How do you get a grip on a small protein whose greasy side chains lie among lysines and glutamates? Covering hydrocarbon usually pays, but pulling water off a charge is costly unless something takes its place. That was the problem posed by our target, a heavy-metal-associated domain-containing protein from Aquimarina.

Here is the target's sequence: MKNVIRIIILLILFSCNHIKKEKRVLIQKKGDAVMVVNIPKAACKKCQRIIEEGLQNESGVQQSILDLHTKRLSVVYTPEETSSEILGTTIEKLAKQIPCK

The binder began as this nanobody, numbered sequentially rather than by an antibody scheme: QLQLVETGGGLVKPGGSLRLSCVVSGFTLIDYWMAWVRQAPGKELEWVSSINADLGILYYEDSVKGRFTISTDNAKNTLYLQMSSLKPEDTAVYYCARSRTYSPSNLDLFDHWGQGTQVTVSS

Predicted complex (target, then binder):
């Protein structure tokens, strides 16, 4: 029992140090643009889902990836259909909805 | 009565660091987008970084990513720009500015500006 407790404590410490890296890569087609935003408060998968799904519903967004390790949001978009200013407004609205504070 | 006052500029060698400060008065900085904008000798104004401190949203121009950090001390109503790994091309007058919206491509949306602080990166 004493050795199991020590192993559990050690595993908990190592688990805190193993944040999975983002495996998805951005795919930018010719004519598309990329917008990058730092959102330090967006630290959880629920925050990731809210922001990515909300952006996916926007016209002109081809891809959005919120990297939970870096807290960096990348958005690939078509400049003829939207702009960084329009998407910035959408990101503000989505950031008000995230539960991470 | 509305003021933005930049300090912290100076002469620094390449690879060095500086921290710029912008003390605001007459408004609460968390109610607005705050930005740093710079003008190099003979060049147009160039947006550097923006922050919405209420929402925790930060933007950086590509050439300063990883070297500059925008932040605030909300209790002191002060905006900061921590600059590191400075290069000669970072030489400019740095302005603190306020806007209701995030708009790096339209500097006319910044409705209040500070006087600027000179940063010179030279051997």
């Amino acid at each position: 029992m004493k050795n199991v407790i020590r192993i559990i404590i050690l595993l908990i410490l190592f688990s805190c140090n193993h944040i999975k890296k983002e495996k998805r890569v951005l795919i930018q087609k010719k004519g598309d643009a990329v917008m990058v935003v730092n959102i330090p408060k967006a630290a959880c998968k629920k925050c990731q889902r809210i922001i990515e799904e909300g952006l996916q519903n926007e016209s002109g967004v081809q891809q959005s990836i919120l990297d939970l390790h870096t807290k960096r949001l990348s958005v690939v978009y078509t400049p003829e259909e939207t702009s960084s200013e329009i998407l910035g407004t959408t990101i503000e609205k989505l950031a008000k909805q995230i539960p991470c504070k | 009565q509305l003021q933005l006052v930049e300090t912290g500029g100076g002469l620094v060698k390449p690879g060095g660091s500086l921290r710029l400060s912008c003390v605001v008065s007459g408004f609460t900085l968390i109610d607005y987008w705050m930005a740093w904008v710079r003008q190099a000798p003979g060049k147009e104004l160039e947006w550097v970084s923006s922050i919405n401190a209420d929402l925790g949203i930060l933007y950086y121009e590509d050439s300063v990513k990883g070297r500059f950090t925008i932040s605030t001390d909300n209790a002191k109503n002060t905006l900061y720009l921590q600059m590191s790994s400075l290069k000669p091309e970072d030489t400019a007058v740095y302005y603190c500015a306020r806007s209701r919206t995030y708009s790096p491509s339209n500097l006319d949306l910044f409705d209040h500006w500070g006087q600027g602080t000179q940063v010179t990166v030279s051997s």

Every structure here was modelled and every binding verdict predicted from those models, with nothing measured. Each step put one or more mutations into the running best, which at first was the starting nanobody, a design with no dependable placement on the target.

Step one was I57→Q, in the binder's CDR2 loop, and the prediction classed it as affinity-reducing. A branched hydrocarbon became a polar amide, but neither version had a trustworthy pose, so no contact could explain the result.

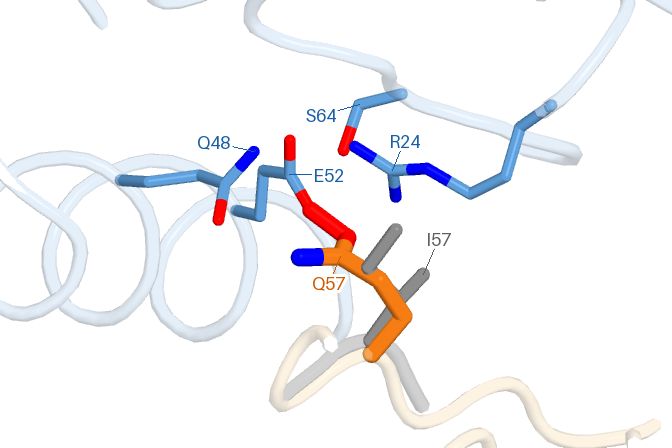
I57→Q near target R24, Q48, E52 and S64, with the old binder laid onto the new pose, the old side chain gray, the new orange and the target's residues blue. Here and below, any dashes link polar atoms that lie close in one sampled model; the description keeps to bonds found in a majority of the models.

In step two, the L55→W variant was predicted to bind less tightly than the running best. This put a broad indole ring into CDR2, and the binder's placement remained uncertain.

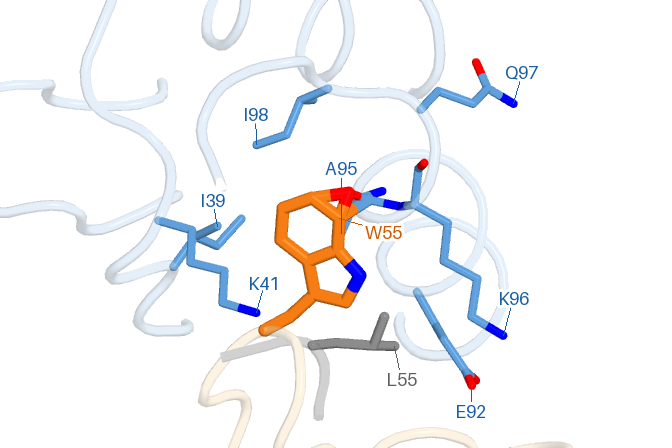
L55→W among target residues including I39, K41, E92 and K96.

Given G56→L, I57→F and L58→M, the variant in step three was expected to fall short of the running best. CDR2 gained hydrophobic bulk and lost a flexible glycine, without settling into a credible interface.

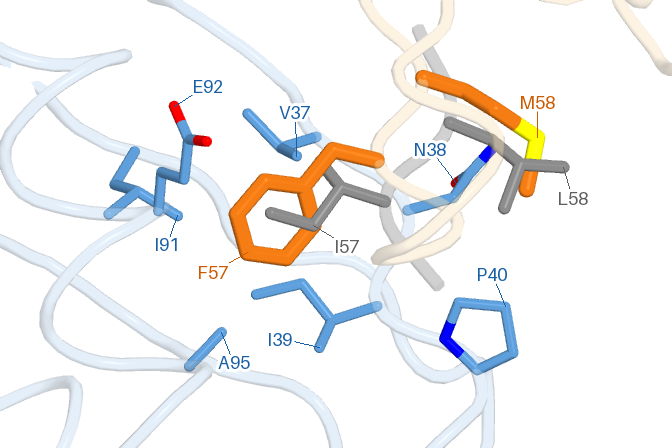
I57→F and L58→M near target V37, N38, I39, P40 and I91.

Step four combined W33→N, D54→W and I57→Y, which together seemed unfavorable to predicted binding. CDR1 gave up an aromatic side chain, while CDR2 became more aromatic and shed a negative charge. With the pose unresolved, the cause stayed unknown.

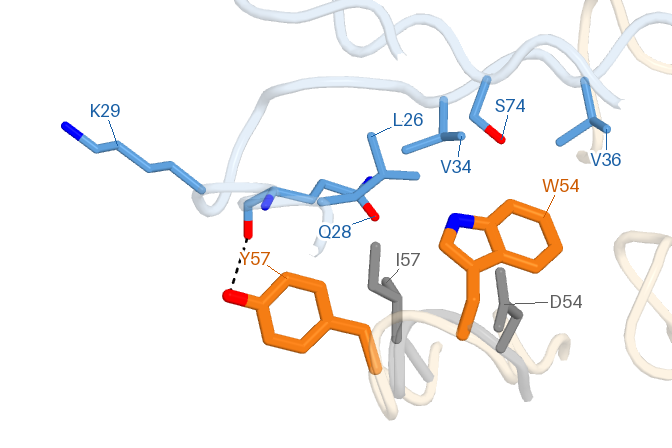
I57→Y and D54→W near target L26, Q28, V34 and V36, with the old binder laid onto the new pose.

So here was the deal with D54→Y, I57→V and S105→N in step five: predicted binding got worse. These mutations reached both CDR2 and CDR3, but yielded no reliable contacts to interpret.

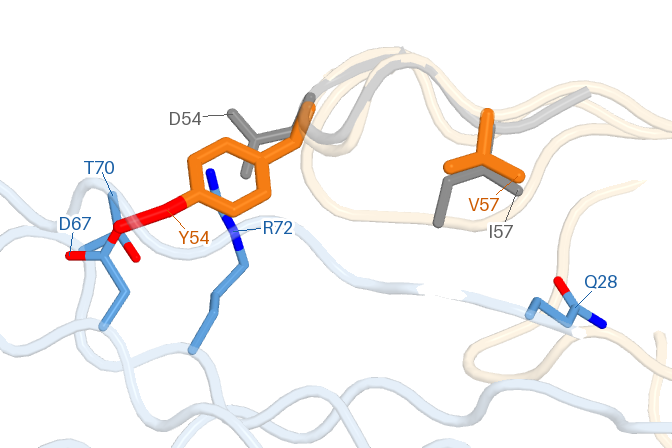
D54→Y and I57→V near target Q28, D67, T70 and R72, with the old binder laid onto the new pose.

Step six brought I57→L, Y59→W and S105→R, and its computed classification was affinity-reducing. A reshaped hydrocarbon, a larger ring and a positive charge arrived together in an uncertain complex, so none could be blamed individually.

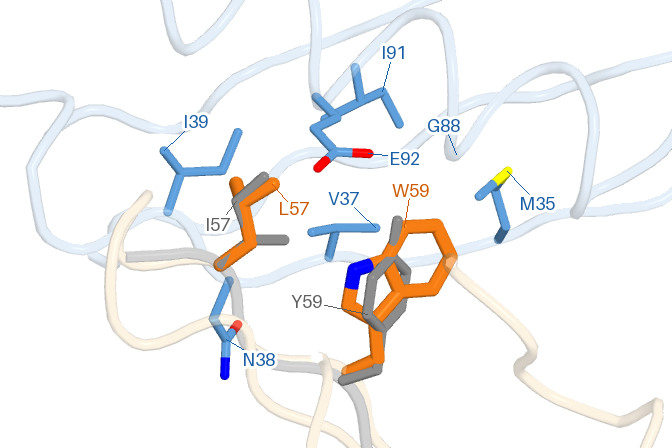
I57→L and Y59→W near target M35, V37, I39 and I91.

With L55→I, I57→L and L58→A, the complex in step seven was modelled as less tight than that of the running best. Reshuffling and trimming the aliphatic side chains of CDR2 produced no convincing pose, and the starting design stayed in place.

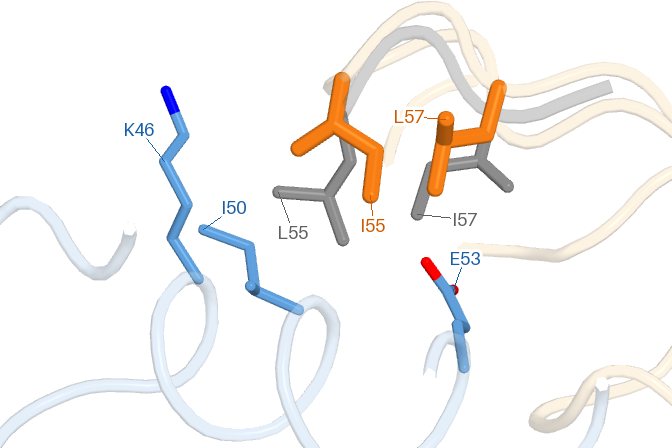
I57→L and L55→I near target K46, I50 and E53, with the old binder laid onto the new pose.

Given Y102→F in CDR3, step eight was expected to surpass the running best by a wide margin. The binder now had a well-defined pose, in which F102 just grazed target M35, S84, E85, G88 and E92. Phenylalanine is tyrosine without the hydroxyl, so perhaps that polar group had been awkward to accommodate, though such light contacts hardly explained so large a gain. F102 was carried forward.

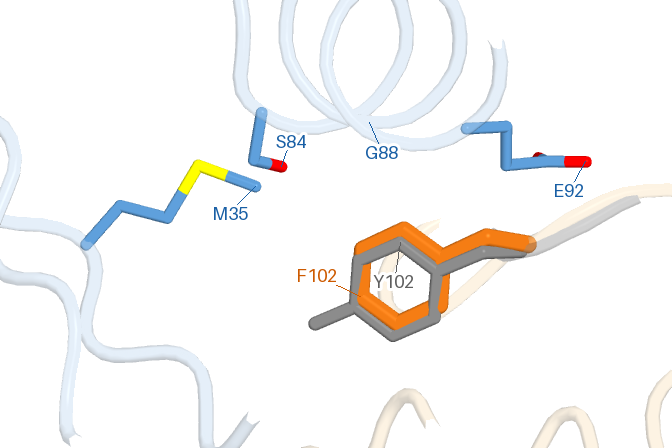
Y102→F beside target M35, S84, G88 and E92.

In step nine, Y59→W appeared unfavorable to computed binding. In CDR2, Y59 had rested against M35 and V37 on a target strand. Tryptophan kept those partners and reached target G88, but binder I57 lost its packing against target E92. The larger ring may have nudged its own loop out of position.

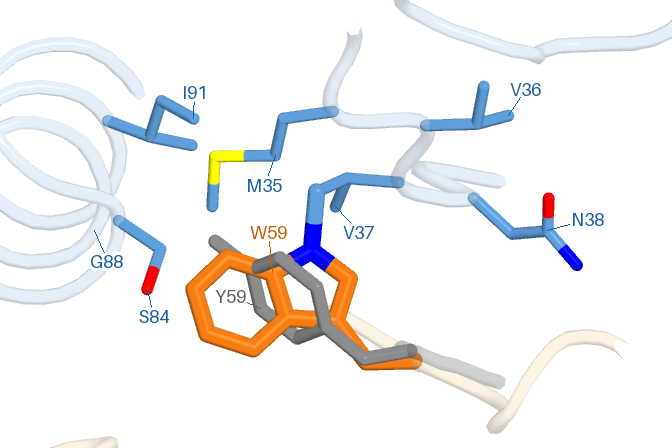
Y59→W with target residues including M35, V37, G88 and I91.

The story with Y59→H, S105→Y and N106→Y in step ten was much weaker predicted binding. Beforehand, binder Y59 had covered target M35 and V37, S105 had hydrogen-bonded to target E85 through backbone and side chain, and N106 had brushed that glutamate. Afterward, no dependable pose remained. Disturbing either the packing or the hydrogen bonds could have been responsible.

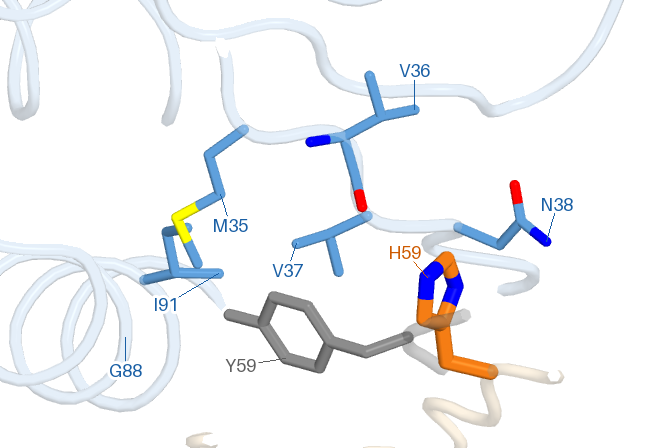
Y59→H near target M35, V36, V37 and N38.

Step eleven, I57→T, was classed in the prediction as strongly affinity-reducing. Binder I57 had leaned on I91, E92 and A95 of a target helix, and with threonine the placement became uncertain. Threonine is smaller and carries a hydroxyl, probably a poor match for the hydrocarbon portions of those residues.

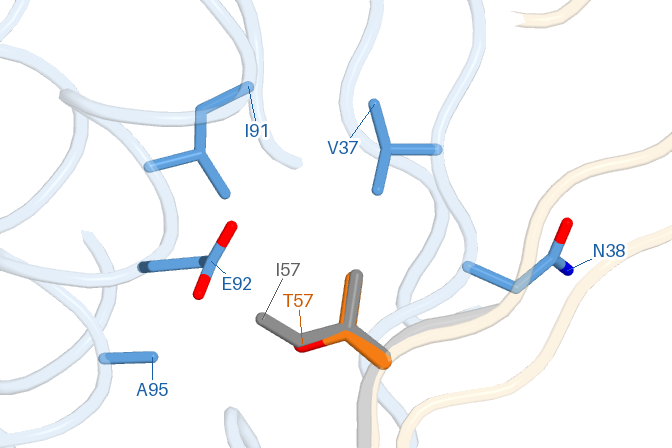
I57→T near target V37, I91, E92 and A95, with the variant laid onto the earlier design's pose.

In step twelve, the I57→H variant was predicted to bind far less tightly than the running best. Isoleucine's packing against the target helix again gave way to an unreliable pose. Histidine has no shortage of bulk, which suggested that polarity or shape mattered here, beyond size alone.

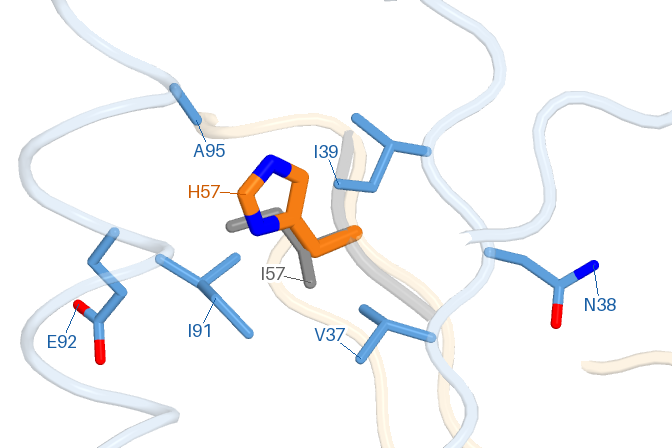
I57→H near target V37, I39, I91 and A95, with the variant laid onto the earlier design's pose.

Given I57→L, step thirteen was expected to outdo the running best by a long way. Leucine kept the contacts with target I91, E92 and A95 and added V37 and I39, bridging helix and strand. It has the same atoms as isoleucine but branches farther from the backbone, which plausibly let it fit this hydrophobic patch better. The mutation had also appeared in steps six and seven, but with other changes and without F102, so a losing combination can conceal a useful substitution. L57 joined the running best.

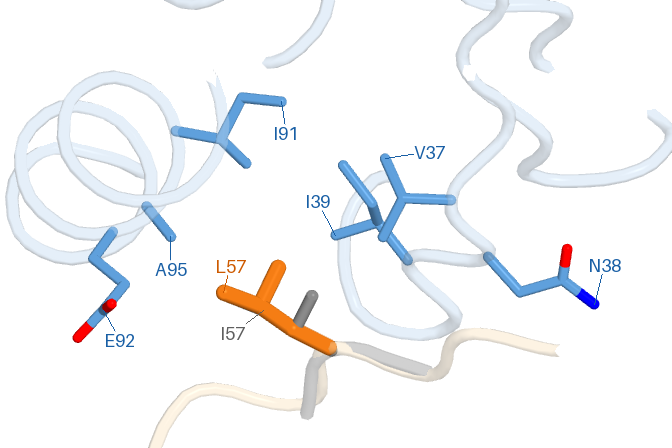
I57→L among target V37, I39, I91, E92 and A95.

Step fourteen placed A53→T, F102→L and S105→Y in that design, and they seemed highly unfavorable to modelled binding. Binder A53 had made no lasting contact, F102 had skimmed the target, and S105 had hydrogen-bonded to target E85. The variant could no longer be placed reliably. S105→Y had now featured in two large losses, which made it a suspect, although it was never tried alone.

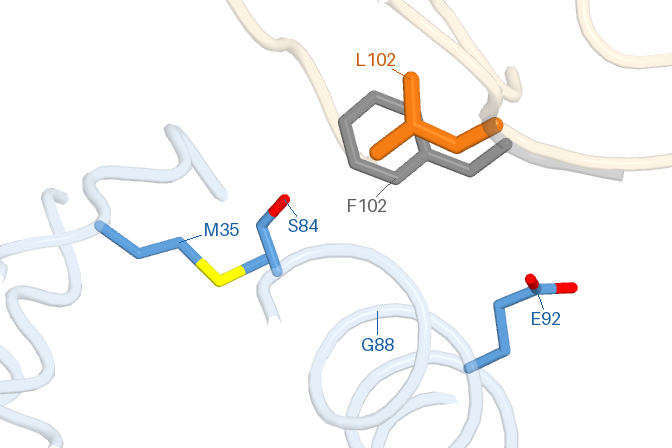
F102→L near target M35, S84, G88 and E92, with the variant laid onto the earlier design's pose.

And the deal with T28→S in step fifteen? Predicted binding was about the same. Neither side chain at this CDR1 position touched the target consistently, so removing a methyl group presumably mattered little. The running best kept T28.

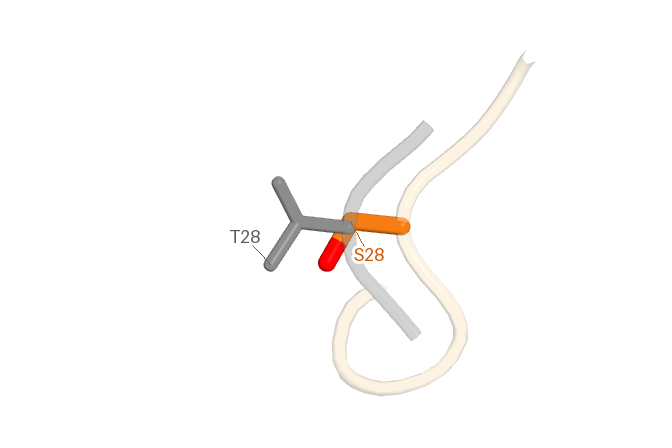
T28→S, with no target residue close enough to be drawn.

Step sixteen combined W33→Y, T101→H and P104→N, and the computed verdict was affinity-enhancing. In CDR1, Y33 packed against target E92 and hydrogen-bonded to it, as tryptophan had. In CDR3, position 101 had no persistent contact before or after, while N104 exchanged proline's packing against target E85 for a hydrogen bond to target S84.

Elsewhere, binder S103 gained packing and a hydrogen bond with target E85, and framework K65 came to rest against target V36. Replacing proline may have freed CDR3 to meet these polar partners, but no mutation could take the credit alone. All three were carried forward.

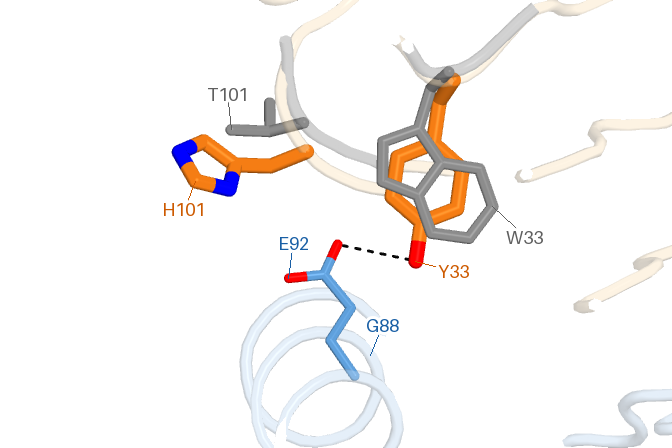
W33→Y and T101→H with target G88 and E92.

In step seventeen, the Y59→T variant was predicted to hold the target less tightly than the running best. Threonine still touched target V37 but no longer reached M35. Binder L58 gained a backbone hydrogen bond to target N38, and F102 gained packing against target V37 and G88, while binder K65 lost its contact with V36 and S103 let go of E85. The rearrangement apparently could not make up for the missing ring, and Y59 stayed.

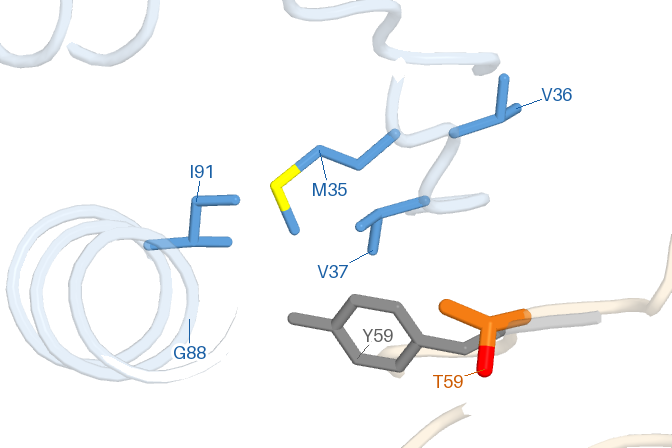
Y59→T near target M35, V36, V37, G88 and I91.

That left the design from step sixteen as the overall best, carrying W33→Y, I57→L, T101→H, Y102→F and P104→N. It had a confidently modelled interface and was predicted to bind far better than the start.

Here is its sequence: QLQLVETGGGLVKPGGSLRLSCVVSGFTLIDYYMAWVRQAPGKELEWVSSINADLGLLYYEDSVKGRFTISTDNAKNTLYLQMSSLKPEDTAVYYCARSRHFSNSNLDLFDHWGQGTQVTVSS

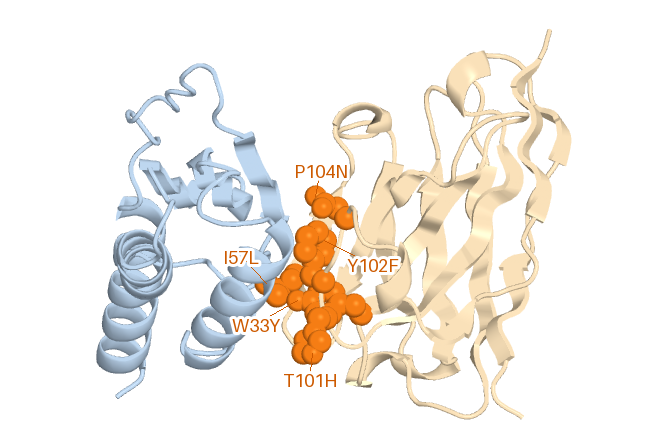
The whole final complex, with the target pale blue, the binder pale orange and the side chains that differ from the start as orange spheres.

So what did this target want? The predictions favored a hydrophobic center supplied by CDR2, with leucine at binder position 57 spanning target V37, I39, I91 and E92, and tyrosine at 59 covering target M35 and V37. Around them, binder L55 lay against target E92 and K96, L58 touched target P40 and paired backbone to backbone with N38, and D54 made a backbone hydrogen bond to target K41.

In CDR3, they favored phenylalanine at 102, against target M35 and S84, followed by small hydrogen-bonding side chains: S103 and S105 for target E85, and N104 for target S84. At binder position 33, an aromatic hydrogen-bond donor partnered target E92. These polar preferences were less certain, since none was tested by a lone mutation.

The predictions argued against polar residues at 57, tryptophan or threonine at 59, tyrosine at 102 and, more tentatively, bulk at 105. What they favored overall was closely fitted hydrocarbon between the target's strand and helix, with hydrogen-bond partners for the glutamates alongside.